The binder covered a surface of Campylobacter jejuni cyclic pyranopterin monophosphate synthase where a helix lies beside a strand. The helix offers a hydrophobic patch with lysines at one end, and the strand offers backbone hydrogen-bonding groups and acidic side chains.

Target sequence: MKLSHLDEKNHPKMVDVSDKNITSRIATASGMIYMSQEAFDVIKNNTAKKGPVLQTAIIAAIMGAKKTSEIIPMCHPLMLSKVETNIVEFVKECAFKLIVTVKCEGKTGVEMEALSGVSIGLLTIYDMIKAIDKSMRITDIVLESKEGGKSGKFVRS

Starting 66-residue minibinder: GSSSSEEQNERFKKLLKELKKLRSDDDDDDDDGERALRFDDSEILLGMSEEEVREFVKYMSEAYSQ

The binder's three helices gathered around target Ile59, Ile62 and Met63, while its short strand and the preceding loop paired with target Thr85 to Glu89. All structures and effects on binding described here were computed, and none was measured. Each round applied substitutions to the best design so far, called the parent sequence.

## Round 1

K20M/E34R/E50D was predicted to improve binding and became the parent sequence. Binder Lys20, in the first helix, and Glu34, in a loop, had lacked stable contacts, whereas Met20 rested against target Gln55 and Arg34 against target Phe90. In the third helix, Asp50 kept the salt bridge to target Lys67 without the close approach to target Glu70. Added packing and reduced repulsion may both have helped, but their effects were not separated.

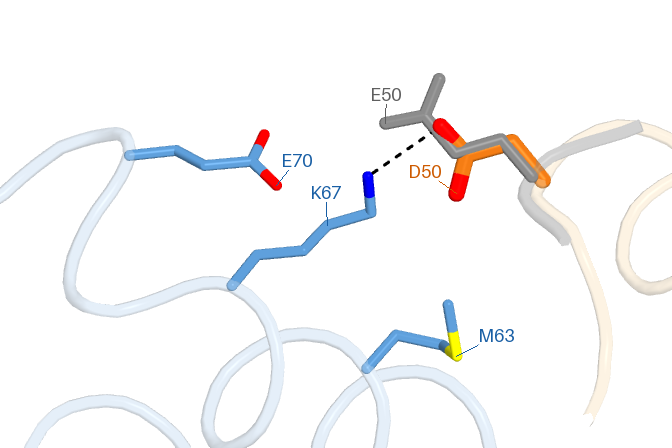
Close-up of E50D, with the old side chain in gray, the new one in orange, and target Met63, Lys67 and Glu70 in blue. Throughout, dashed lines are the polar contacts of just the one model drawn; some don't hold up in repeat predictions, and the text doesn't count them.

## Round 2

With E10V/R23E/Y64F, predicted binding was slightly weaker. In the binder's first helix, position 10 stayed out of contact and Glu23 gained a hydrogen bond to target Gln55. In the third helix, Phe64 packed as tyrosine had but, lacking the hydroxyl, lost hydrogen bonds to the backbone of target Asn46, Thr47 and Ala48. No single substitution could be blamed, and none was retained.

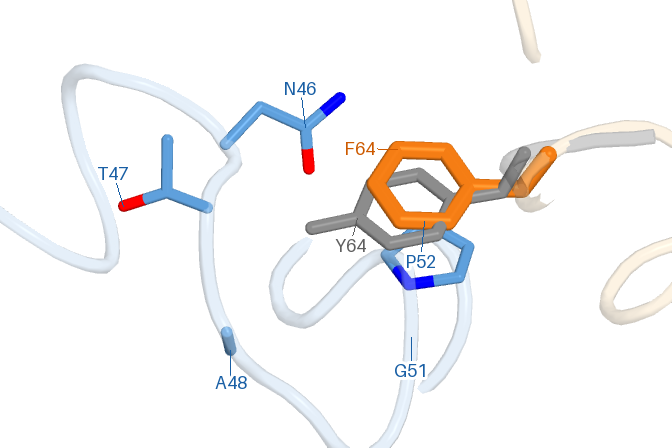
Y64F beside target Asn46, Thr47, Ala48, Gly51 and Pro52.

## Round 3

V53A was predicted to be deleterious and was discarded. This third-helix position still touched target Met63, but alanine presumably buried less of the methionine than valine had. Elsewhere, the backbone hydrogen bond between binder Arg35 and target Glu89 disappeared.

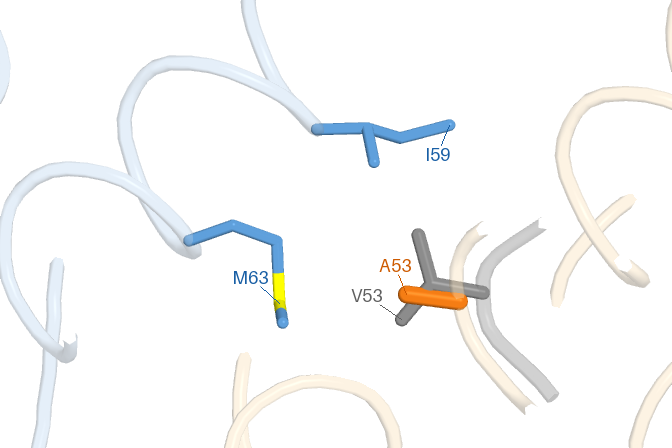
V53A with target Ile59 and Met63.

## Round 4

L19T/A36P/L37Y was predicted to impair binding, so the parent sequence stood. In the binder's first helix, Leu19 had contacted target Ile58 and Ile59, whereas the smaller, polar threonine met Gln55 instead. On the binder strand, Tyr37 added contacts with target Leu54, Ile87 and Glu89. Pro36 hardly reached the target, but proline may have distorted the strand, since neighboring Arg35 lost its backbone pairing with target Glu89.

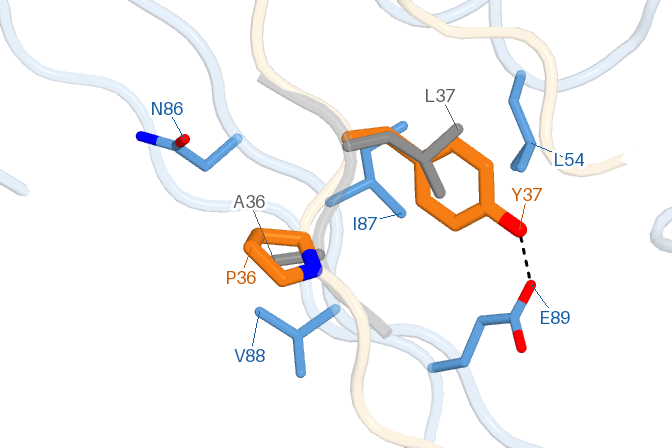
L37Y and A36P with target Leu54 and Asn86 to Glu89.

## Round 5

Predicted binding was much weaker after A36S/L37V/L46F, and the set was dropped. The two strand positions kept their contacts. In the binder's second helix, Leu46 had nestled among target Ile62, Lys66, Leu80 and Lys82; Phe46 exchanged Ile62 and Lys82 for Ser81 and Val83. Binder Phe39 also lost target Ile62. The ring may have fitted poorly between the target helix and strand, although it was not tested alone.

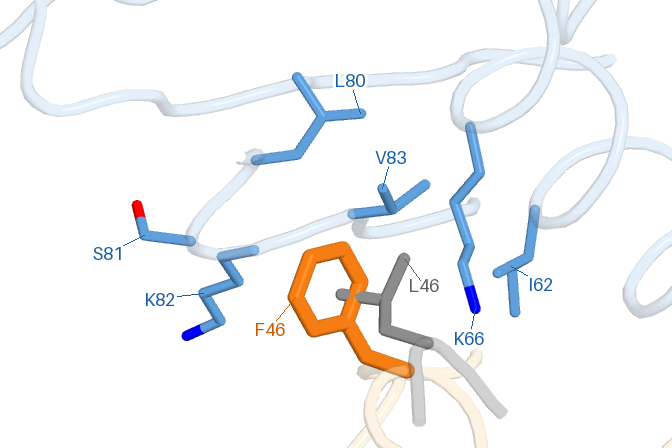
L46F among target Ile62, Lys66 and Leu80 to Val83.

## Round 6

R23G/R35H/M48A was predicted to weaken binding and was not kept. In the binder loops, His35 preserved backbone pairing with target Glu89 but lost arginine's salt bridge, while Ala48 retained the backbone hydrogen bond to target Lys66. Position 23 had no persistent contact before or after, though glycine can destabilize a helix. Either the lost charge pair or a looser helix could have contributed.

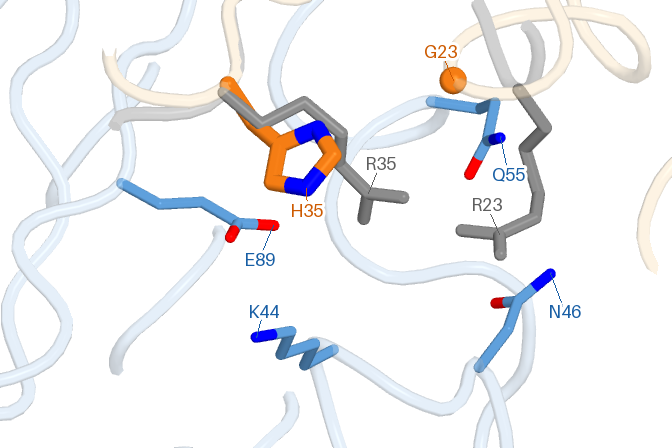
R35H and R23G with target Lys44, Asn46, Gln55 and Glu89.

## Round 7

L37Y alone was predicted to be slightly beneficial and entered the parent sequence. Leucine had contributed a backbone hydrogen bond to target Ile87. Tyrosine kept it, lay against target Leu54, Ile87 and Glu89, and hydrogen-bonded to Glu89, probably benefiting from its longer reach and polar tip. The loss in round 4 therefore likely arose from L19T, A36P or both.

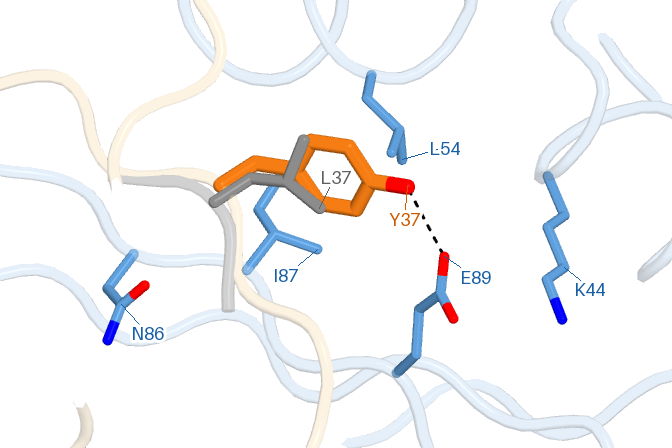
L37Y with target Lys44, Leu54, Asn86, Ile87 and Glu89.

## Round 8

R38Q was predicted to be neutral, and arginine was retained. Both residues at this strand position only grazed the target around Thr85 and Asn86, which may explain why removing the charge mattered little.

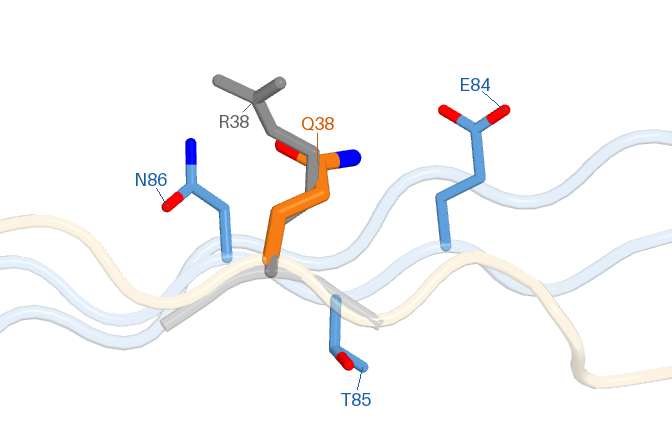
R38Q opposite target Glu84, Thr85 and Asn86.

## Round 9

For M20Y/D50Y/Y64H, predicted binding was weaker, leaving the parent sequence unchanged. Binder Tyr20 kept target Gln55 and added Pro52. Tyr50 leaned on target Lys67 but could not replace the salt bridge, and His64 kept a hydrogen bond to the backbone of target Ala48 while losing that to Asn46. The missing charge pair was a plausible cause, though not an isolated one.

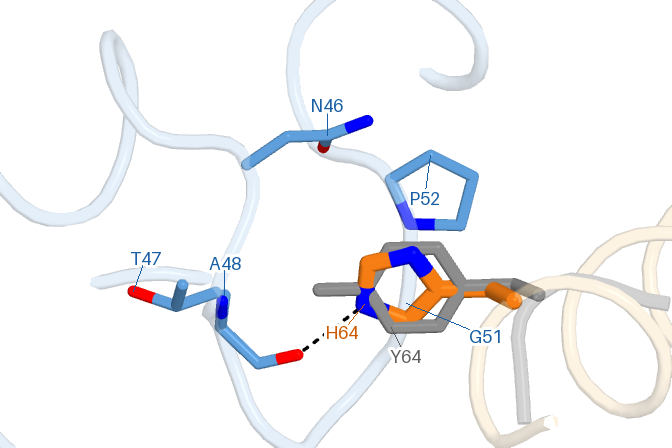
Y64H near target Asn46, Thr47, Ala48, Gly51 and Pro52.

## Round 10

A36T/D40N/Y64F was predicted to strengthen binding slightly, and all three were carried forward. Binder Thr36, like alanine, only skimmed the target strand, although threonine generally suits strand geometry. In the following loop, Asn40 gave up aspartate's backbone hydrogen bond to target Lys82 and its packing against Glu84. Phe64 lost tyrosine's hydrogen bonds and settled against target Pro52 and Gln55. These contacts did not readily explain the gain.

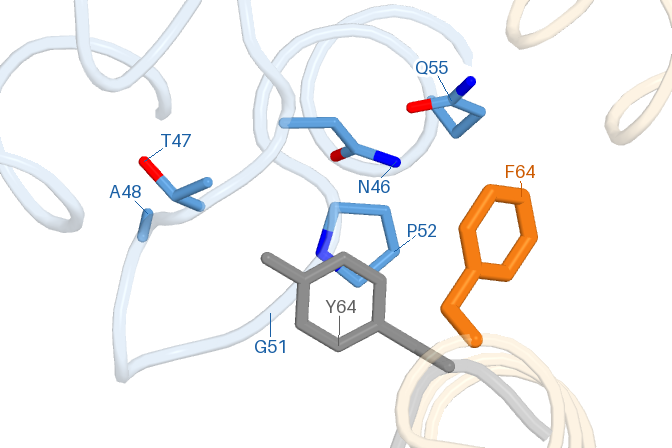
Y64F with target Asn46, Thr47, Ala48, Gly51, Pro52 and Gln55.

## Round 11

Y37L/N40D/S61T left predicted binding about the same and was not adopted. Binder Leu37 kept backbone pairing with target Ile87 but lost the Leu54 contact and the Glu89 hydrogen bond. Asp40 lay against the like-charged target Glu84, and Thr61, in the third helix, remained peripheral. Tyrosine's advantage at position 37 thus appeared small or dependent on context.

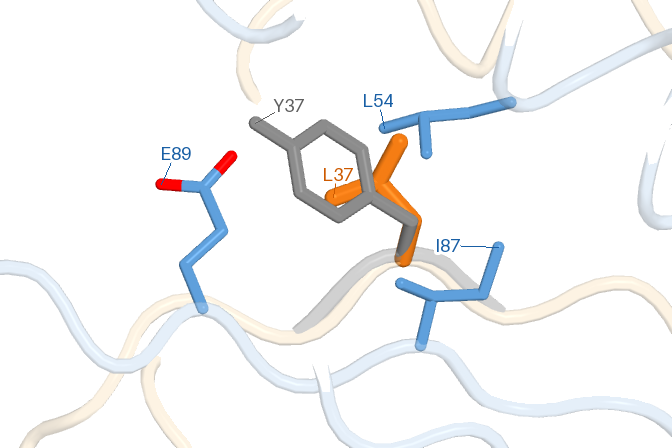
Y37L beside target Leu54, Ile87 and Glu89.

## Round 12

On its own, N40D was predicted to be neutral, so asparagine stayed. Aspartate restored the backbone hydrogen bond to target Lys82 and the contact with Glu84, perhaps offset by bringing two acids together. This suggested that the slight gain in round 10 owed more to A36T, Y64F or both.

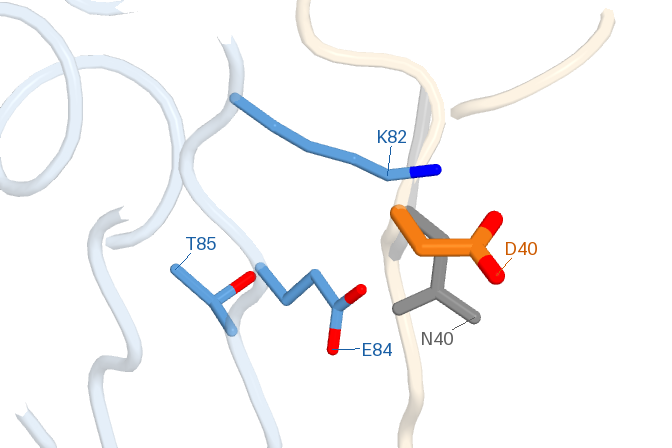
N40D with target Lys82, Glu84 and Thr85.

## Round 13

L46E was predicted to be strongly deleterious and was rejected. Binder Leu46 had filled the space among target Ile62, Lys66, Leu80, Lys82 and Val83. Glutamate lost this packing and the backbone hydrogen bond to Lys66, which it now merely brushed. Binder Ser42 also lost its hydrogen bond to target Val83. Despite the flanking lysines, the site appeared to require a nonpolar side chain, probably because burying a carboxylate is costly.

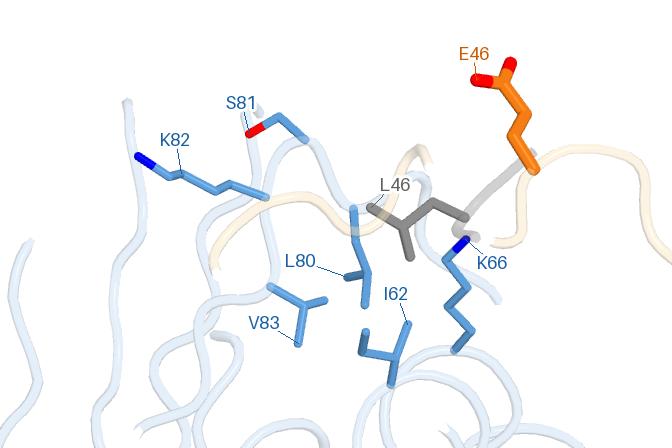
L46E among target Ile62, Lys66 and Leu80 to Val83.

## Round 14

Predicted binding was essentially unchanged by D25S/Y37L/N40D, and the parent sequence was kept. Binder loop position 25 made no lasting contact as either residue. Leu37 held target Leu54 and the Ile87 backbone but lost Glu89, while Asp40 again approached target Glu84. As in round 11, positions 37 and 40 seemed to tolerate their original residues.

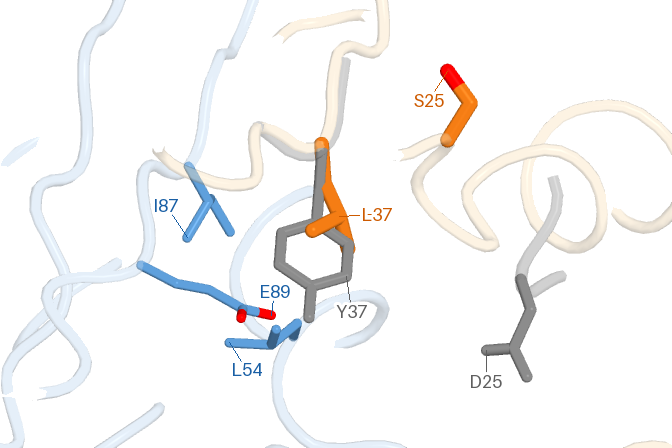
Y37L and D25S with target Leu54, Ile87 and Glu89.

## Round 15

L19S/G47Y/V53N was predicted to impair binding severely and was set aside. Binder Ser19 lost leucine's packing against target Gln55 and Ile59. Asn53 still met target Met63, but placed a polar amide against a nonpolar side chain. In the second helix, Tyr47 reached target His5, whereas glycine had only grazed Lys66. Poorer hydrophobic cover of the target helix would agree with rounds 3 and 4, though the bulky tyrosine may also have contributed.

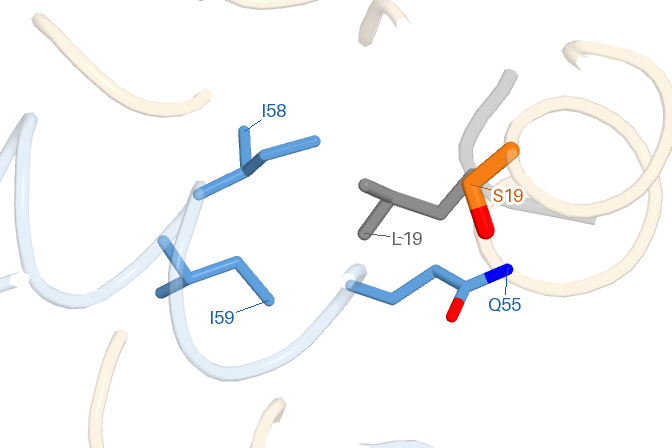
L19S facing target Gln55, Ile58 and Ile59.

## Round 16

R34V/N40D/D41N was predicted to weaken binding and was not retained. Binder Arg34 had lain across target Val88 and Phe90 and formed a salt bridge with Glu93, whereas valine scarcely reached Val88. Asp40 returned to target Glu84, and loop position 41 stayed out of contact. Because N40D alone had been neutral, losing the long, charged arginine was the likeliest cause.

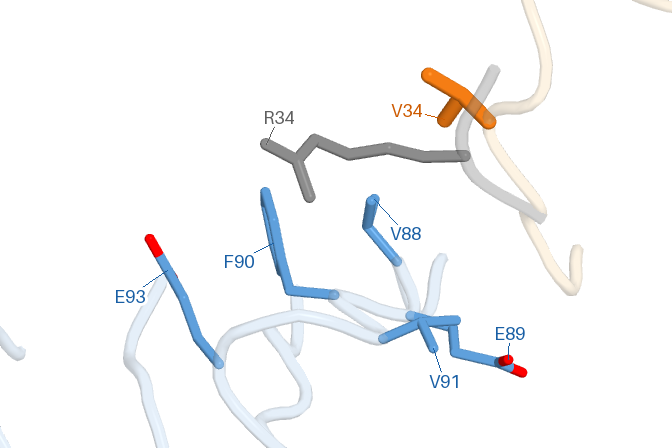
R34V with target Val88, Glu89, Phe90, Val91 and Glu93.

## Final design and target preferences

The best design was that of round 10, carrying K20M/E34R/A36T/L37Y/D40N/E50D/Y64F. Its predicted binding was much stronger than that of the starting design, and its interface was modelled with confidence.

Final sequence: GSSSSEEQNERFKKLLKELMKLRSDDDDDDDDGRRTYRFNDSEILLGMSDEEVREFVKYMSEAFSQ

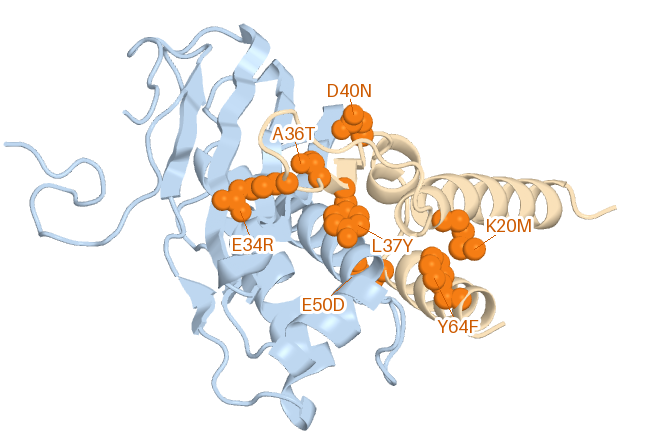
The final complex, with the target in pale blue, the binder in pale orange and side chains that differ from the start as orange spheres.

The predictions favored nonpolar cover of the target helix. The clearest evidence came from single substitutions at binder Leu46, between target Ile62 and Leu80, and Val53, against target Met63. Leu19 was supported only by combined substitutions. Binder Phe39, Leu45, Phe56, Val57 and Met60 completed the cover but were never varied, and position 64 accommodated phenylalanine or tyrosine against target Pro52.

Along the target strand, the favored designs paired their backbone through binder positions 35, 37 and 39, with at most a slight preference for tyrosine at 37. They also placed complementary charges at the rim, binder Arg34 near target Phe90 and Glu93 and binder Asp50 beside target Lys67, although neither was tested alone. Positions 38 and 40 tolerated the polar alternatives tried.

The predictions argued most directly against an acid at binder position 46 and alanine at 53. Less certainly, they disfavored an aromatic ring at 46, small polar residues at 19 or 53, proline in the strand, and removal of the charges at 34, 35 or 50.